The binder covers a surface of the transcriptional regulator MraZ, from Coxiella burnetii, that runs from a set of strands across a helix to a loop near the end of the chain.

Target sequence: MFRGLNPIAVDAKGRIAIPARYREPIESEADGILVVTIDTEERCLLIYTHPQWEQIEQKLENLPSYHPASRRIQRLLIGHATEVELDRSGRILIPPVLREYAGLGSMVMLVGQGKKFELWGKSQWETAREDWLAEELPKGDDLPPELRSLSL

Starting design, a 71-residue minibinder with two helices: GMSEDEELERLQRRVERQFRREEIAWLRAKIEELKEMIREAERRGSSPEFIAQLMRFLFRLERMLRSVEAQ

The two are predicted to dock like this:
Amino acid sequence: MFRGLNPIAVDAKGRIAIPARYREPIESEADGILVVTIDTEERCLLIYTHPQWEQIEQKLENLPSYHPASRRIQRLLIGHATEVELDRSGRILIPPVLREYAGLGSMVMLVGQGKKFELWGKSQWETAREDWLAEELPKGDDLPPELRSLSL
Amino acid sequence: GMSEDEELERLQRRVERQFRREEIAWLRAKIEELKEMIREAERRGSSPEFIAQLMRFLFRLERMLRSVEAQ
């Protein structure tokens, strides 16, 4: 189970160091192999261990093919999927195409989400945090309906 | 020159400090906004349940701020 928020520097080559607490499970369960792909709903990247990605691929292949939008999403996820390997220093290289898709600069947030990670550019992360806070804010019944839908 | 590993570690510490400073500033701003919301709700005579919900949210943000400041 991967958990936590991790501010991470991206070096000039596009590498990030995976936090040390995650490295042993990745080495022992996945031989140091991760799969990076896009998220189609948010401009961020998804990172799976290779065994977990194989399970996701199987689920995607089993979805009904008569939903054109589902087929497009499946093809985008699989088509962008790239294997990357932890190096001796615990770093992975994020492919340039994926860095461009997610708008990754030199500062990113790596988010543990149970069996996967999300990787966000700093500005996209800051926007998402604002939206999350606005959604959690209590909305009392003494607010006009228009104000109940406002975000902070 | 530093090695690539040393340069990455230095960059990593800079990034951690910058995210931390900005998170502290953001939390402080949200806490002040929420305090003002609570004062307005009190002035308007909002229900005790609504005010209690806002207070619990405020306490959560204050705990988050203390956690970030302790890093």

All structures and binding outcomes here are computed, and none has been checked by experiment. Each step makes substitutions in the binder and is compared with the template, the best design so far.

Q: Phe57, in the second helix, packs against target Leu133, Glu136, Leu137 and Pro138. What does valine in its place do?

A: Predicted binding is improved, and this becomes the template. Val57 keeps Glu136 and Leu137, while binder Leu61 gains target Leu133. The smaller side chain may let the helix settle closer.

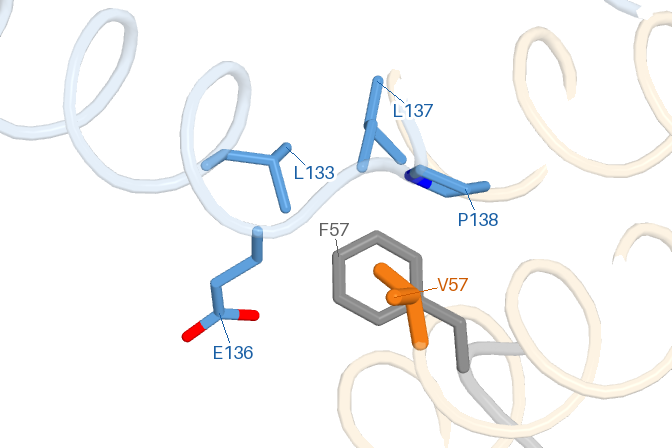
Valine (orange) in place of Phe57 (gray), with target Leu133, Glu136, Leu137 and Pro138 in blue. Dashes in these pictures mark polar contacts in a single prediction; the text goes by what most predictions agree on, which may be fewer bonds.

Q: Arg60, on the same helix, forms a salt bridge with target Glu136. Can lysine take its place?

A: The substitution is predicted to be tolerated, and the template stays. Lysine, also positive, keeps the bridge.

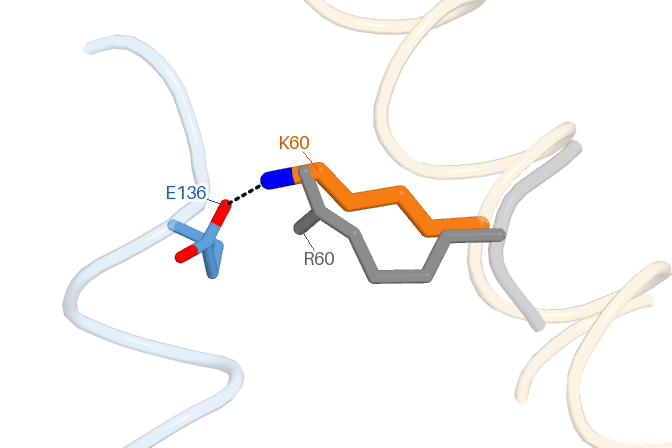
Lysine in place of Arg60, beside target Glu136.

Q: What about asparagine in place of Arg60, the partner of target Glu136?

A: Predicted binding is essentially unchanged. Asn60 makes no lasting target contact, so the bridge seems dispensable.

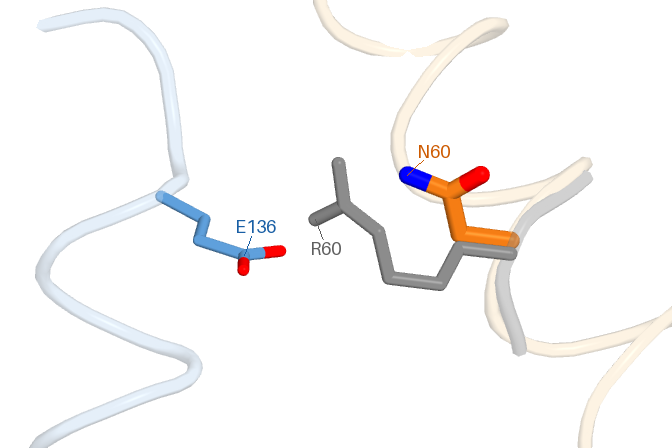
Asparagine in place of Arg60, beside target Glu136.

Q: Glu16 grazes target Pro7, Met37 packs against Leu137, Leu147 and Leu150, and Phe50 against Pro138, Asp142 and Leu143. What follows from arginine in place of Glu16, glutamine in place of Met37 and lysine in place of Phe50?

A: Predicted binding is sharply reduced, with no reliable placement of the binder. Two hydrophobic contacts turning polar could explain it, but no substitution is isolated.

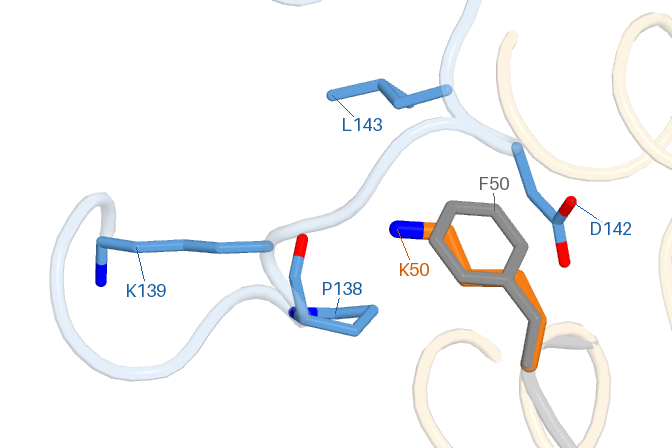
Lysine in place of Phe50, overlaid on the template's pose, with target Pro138, Lys139, Asp142 and Leu143.

Q: Glu4, early in the first helix, pairs with target Arg15 and lies near the like-charged Asp11. How does aspartate in its place fare?

A: The predicted effect is neutral. The shorter Asp4 holds no stable contact, suggesting that this pairing adds little.

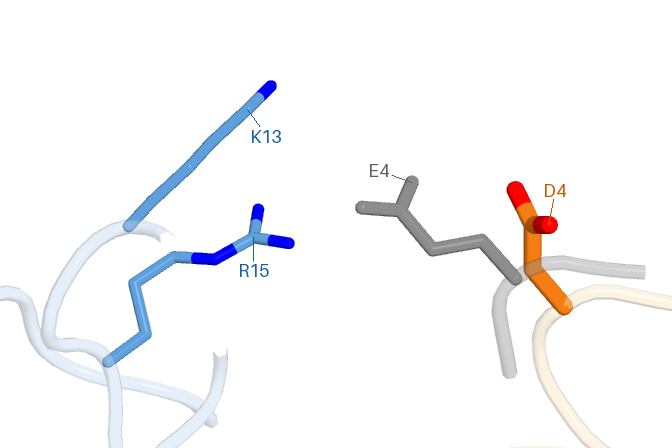
Aspartate in place of Glu4, near target Lys13 and Arg15.

Q: Gln18, in the first helix, rests on target Met107. What does glutamate in its place do?

A: It is predicted to be tolerated. Similar in shape, Glu18 still rests on Met107.

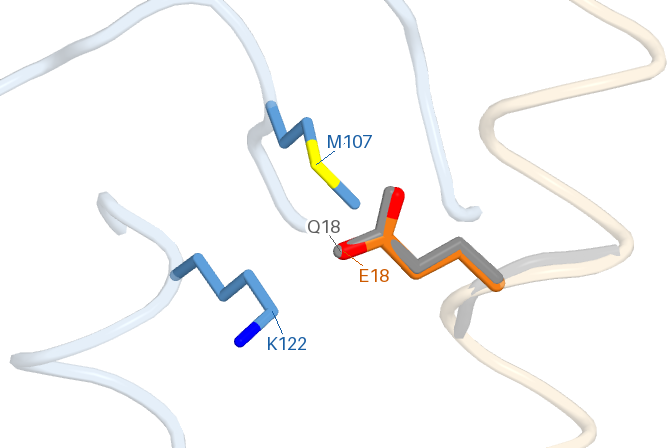
Glutamate in place of Gln18, near target Met107 and Lys122.

Q: Gln12 hydrogen-bonds to the backbone of target Pro7 and Ala9 and touches Ile8. What happens with tryptophan in its place?

A: It is predicted to weaken binding greatly, leaving the binder's position uncertain. The bulky double ring probably cannot reproduce glutamine's fit against the strand.

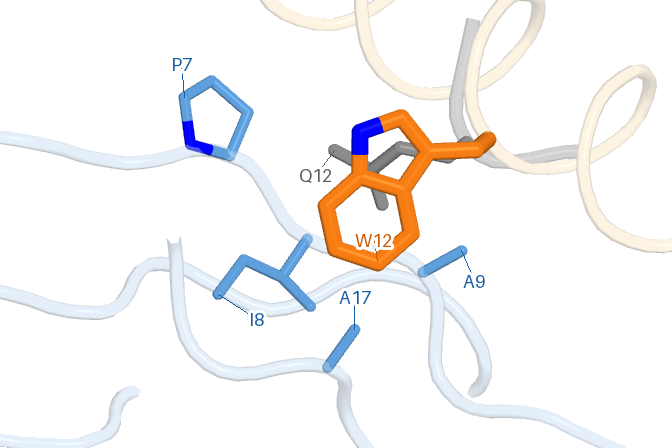
Tryptophan in place of Gln12, overlaid on the template's pose, with target Pro7, Ile8, Ala9 and Ala17.

Q: Gln12 bonds to that strand, Phe19 lies on target Pro7, Met107, Val108, Met109 and Lys122, and Leu54 touches Pro138. What about tyrosine in place of Gln12, tryptophan in place of Phe19 and alanine in place of Leu54?

A: Predicted binding is greatly improved, giving a new template with a shifted pose. Tyr12 packs against target Ala9 and Asp11, so glutamine's hydrogen bonds are not indispensable. Trp19 keeps the old contacts and adds Trp125, and Ala54 still meets Pro138. The larger ring at 19 may fill this largely hydrophobic patch better, though the credit belongs to the set.

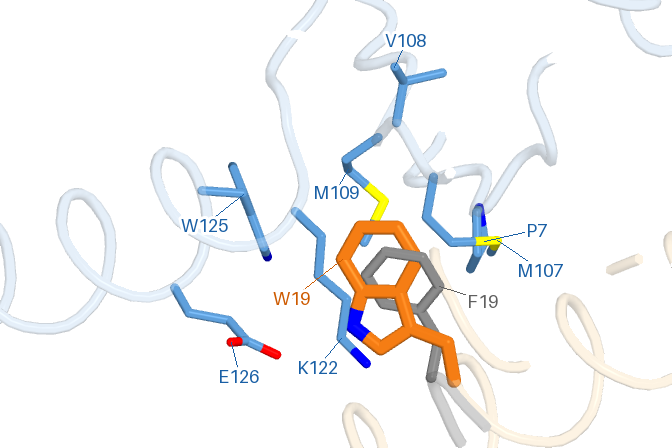
Tryptophan in place of Phe19, with target Pro7, Met107, Val108, Met109, Lys122, Trp125 and Glu126.

Q: Glu23 packs against target Met109, hydrogen-bonds to Trp125 and pairs with Arg129, while Glu33 touches Leu150 and Arg44 touches Pro144. What comes of alanine in place of Glu23, glutamine in place of Glu33 and leucine in place of Arg44?

A: The predicted effect is negative. Ala23 only brushes target Pro7 and Met109, Gln33 moves to Leu152, and Leu44 to Glu146. Losing the polar bonds of Glu23 is the likeliest cost.

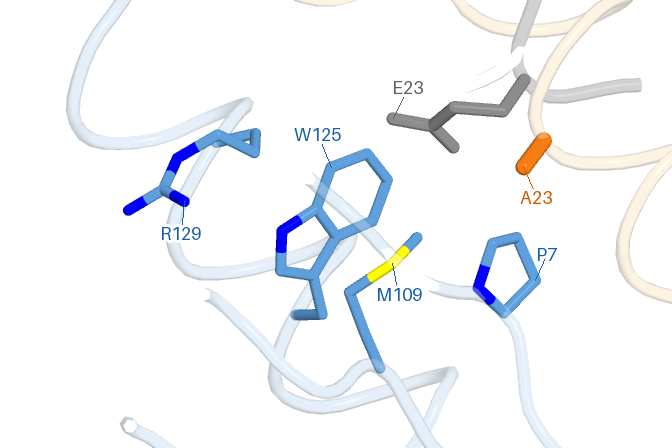
Alanine in place of Glu23, with target Pro7, Met109, Trp125 and Arg129.

Q: Glu16 now touches target Ile8 and bonds to the Ala9 backbone, Phe50 meets Pro138 and Leu143, and Val57 meets Glu136 and Leu137. How do glutamine in place of Glu16, tryptophan in place of Phe50 and asparagine in place of Val57 fare?

A: Together they are predicted to be very damaging. Gln16 and Trp50 keep their contacts, but Asn57 trades its partners for target Leu133, and two salt bridges or ionic neighbours elsewhere change, including the lost bridge from binder Glu22 to target Lys122. Polar asparagine may suit these leucines poorly.

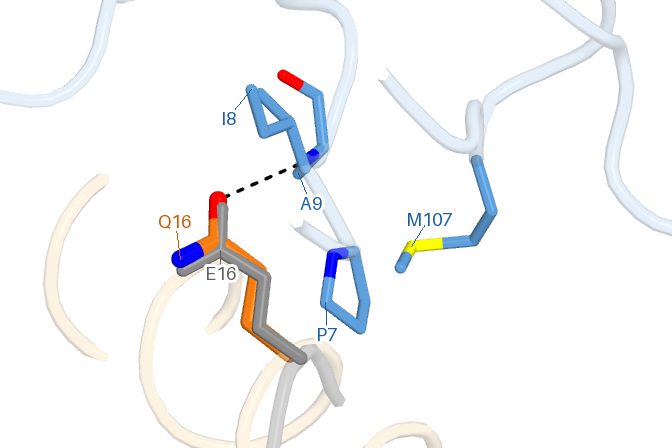
Glutamine in place of Glu16, with target Pro7, Ile8, Ala9 and Met107.

Q: Glu16 bonds to target Ala9, Glu22 pairs with Lys122, and Glu23 engages Trp125 and Arg129. What about asparagine in place of Glu16, glutamine in place of Glu22 and proline in place of Glu23?

A: Predicted binding is greatly reduced, and no dependable pose emerges. The charges behind two salt bridges are gone, and proline may distort the first helix.

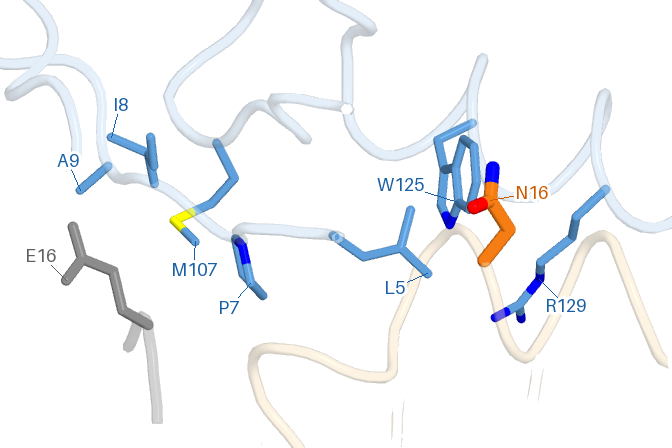
Asparagine in place of Glu16, overlaid on the template's pose, with target Leu5, Pro7, Ile8, Ala9, Met107, Trp125 and Arg129.

Q: Toward the binder's end, Leu61 packs against target Trp132 and Leu133, Ser67 against Gly4 and Leu5, and Gln71 grazes Arg21. What follows from methionine in place of Leu61, aspartate in place of Ser67 and methionine in place of Gln71?

A: The set is predicted to weaken binding. Met61 keeps its partners, Asp67 pairs with target Arg3 but leaves Leu5, and Met71 touches Asn6. Binder Gln53 loses a hydrogen bond to target Glu136, yet the contacts offer no clear explanation.

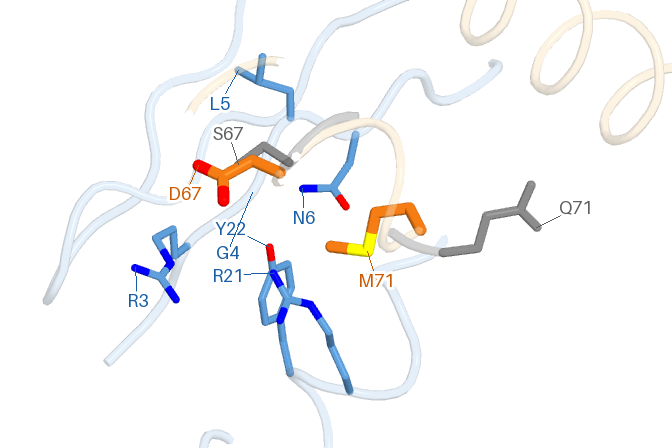
Aspartate in place of Ser67 and methionine in place of Gln71, with target Arg3, Gly4, Leu5, Asn6, Arg21 and Tyr22.

Q: Glu9 pairs with target Arg91, Trp19 covers the patch around Met109, and Val57 meets Glu136 and Leu137. What do glutamine in place of Glu9, histidine in place of Trp19 and leucine in place of Val57 do?

A: The predicted effect is strongly negative, with no trustworthy pose. Smaller, more polar histidine may cover the patch badly, although the other substitutions could contribute.

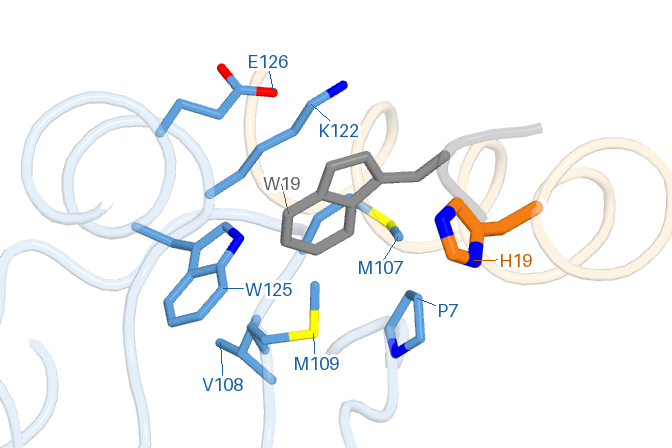
Histidine in place of Trp19, overlaid on the template's pose, with target Pro7, Met107, Val108, Met109, Lys122, Trp125 and Glu126.

Q: Phe50 packs against target Pro138 and Leu143. What does tyrosine in its place do?

A: Predicted binding is about the same, so the template stays. Tyr50 exchanges Leu143 for Asp141 and keeps Pro138, which apparently accepts either ring.

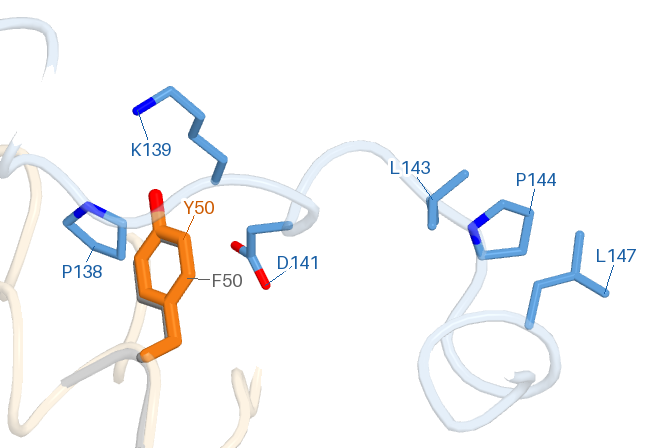
Tyrosine in place of Phe50, near target Pro138, Lys139, Asp141, Leu143, Pro144 and Leu147.

Q: Glu9 pairs with target Arg91, Tyr12 lies on Ala9 and Asp11, and Glu33 touches Leu150. What about glutamine in place of Glu9, valine in place of Tyr12 and phenylalanine in place of Glu33?

A: These are predicted to be highly damaging, and the binder cannot be placed reliably. Losing Glu9's charge or Tyr12's reach may be responsible.

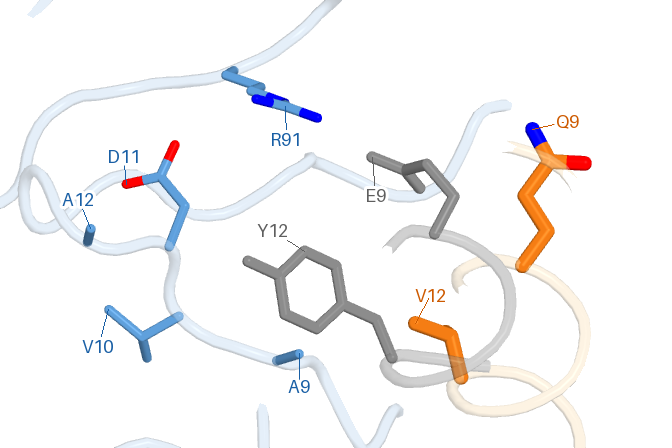
Valine in place of Tyr12 and glutamine in place of Glu9, with target Ala9, Val10, Asp11, Ala12 and Arg91.

Q: Glu33, in the first helix, touches target Leu150. What happens with glycine in its place?

A: Predicted binding is practically unchanged. Gly33 hardly reaches Leu150 and Leu152, so this side chain seems to matter little.

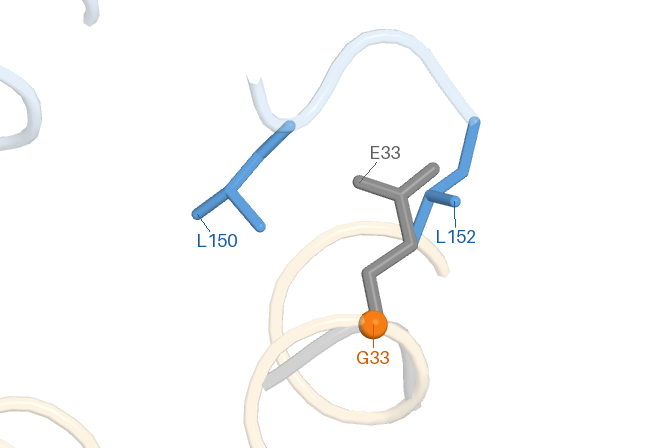
Glycine in place of Glu33, near target Leu150 and Leu152.

Q: Leu11 has no lasting target contact, Arg20 touches target Pro7, and Phe50 meets Pro138 and Leu143. How do glycine in place of Leu11, glutamine in place of Arg20 and tyrosine in place of Phe50 fare?

A: They are predicted to strengthen binding and are carried forward. Gly11 makes no firm contact, Gln20 skims Pro7, and Tyr50 meets Pro138 and Asp141. Binder Arg44 gains a salt bridge to target Asp141, and binder Gln71 a hydrogen bond to target Arg21. Tyrosine alone was neutral, so the gain probably involves the other substitutions.

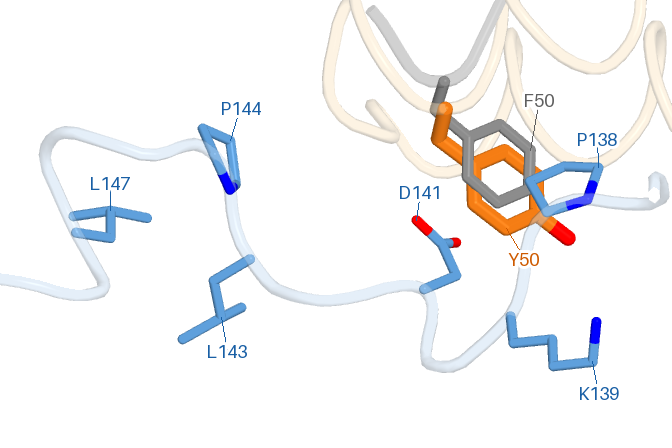
Tyrosine in place of Phe50, with target Pro138, Lys139, Asp141, Leu143, Pro144 and Leu147.

Q: Glu16 lies along target Pro7 to Ala9, Tyr50 meets Pro138 and Asp141, and Met64 packs against Leu5 and Trp125. What comes of proline in place of Glu16, phenylalanine in place of Tyr50 and asparagine in place of Met64?

A: Predicted binding is reduced, and the pose shifts. Pro16 touches Pro7, Ile8 and Met107 but loses the hydrogen bond to the Ala9 backbone, Phe50 meets Pro138 and Asp142, and Asn64 loses Trp125. Those losses, or proline straining the helix, may be the cause.

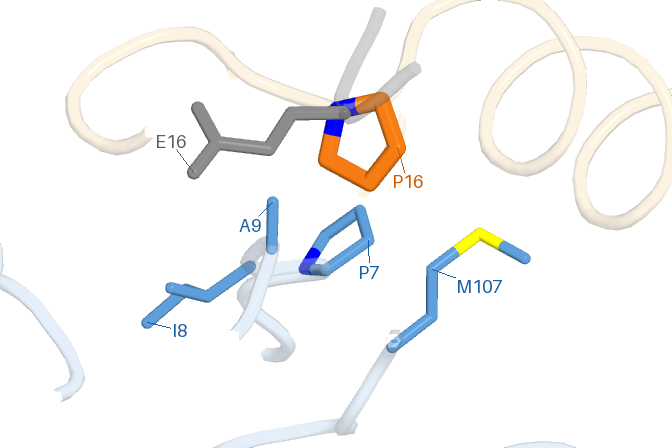
Proline in place of Glu16, with target Pro7, Ile8, Ala9 and Met107.

The best design overall carries Gly11, Tyr12, Trp19, Gln20, Tyr50, Ala54 and Val57. Its predicted binding is greatly improved over the start, and its interface is modelled with confidence.

Final sequence: GMSEDEELERGYRRVERQWQREEIAWLRAKIEELKEMIREAERRGSSPEYIAQAMRVLFRLERMLRSVEAQ

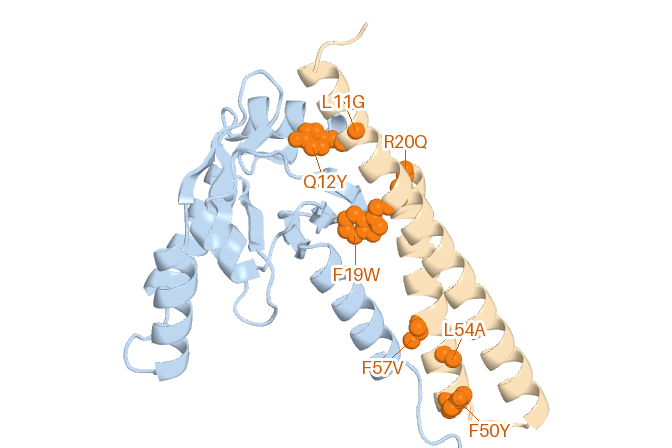
The final complex, with the target pale blue, the binder pale orange and side chains that differ from the start as orange spheres.

The predictions favor a large aromatic at binder position 19, over target Pro7, Met107 to Met109 and Trp125, with tyrosine at 12 and glutamates at 16, 22 and 23 facing the Ala9 backbone, Lys122 and Arg129. On the second helix they favor phenylalanine or tyrosine at 50 against target Pro138, compact valine at 57 against Leu137, and hydrophobic residues at 61 and 64 against Trp132, Leu5 and Trp125. Binder positions 4, 18, 33 and 60 appear forgiving.

The predictions argue against tryptophan at 12, proline within the first helix, polar residues at the hydrophobic contacts, and removing the acids at 9 and 23. Apart from the first, these warnings rest on combined substitutions and are less certain.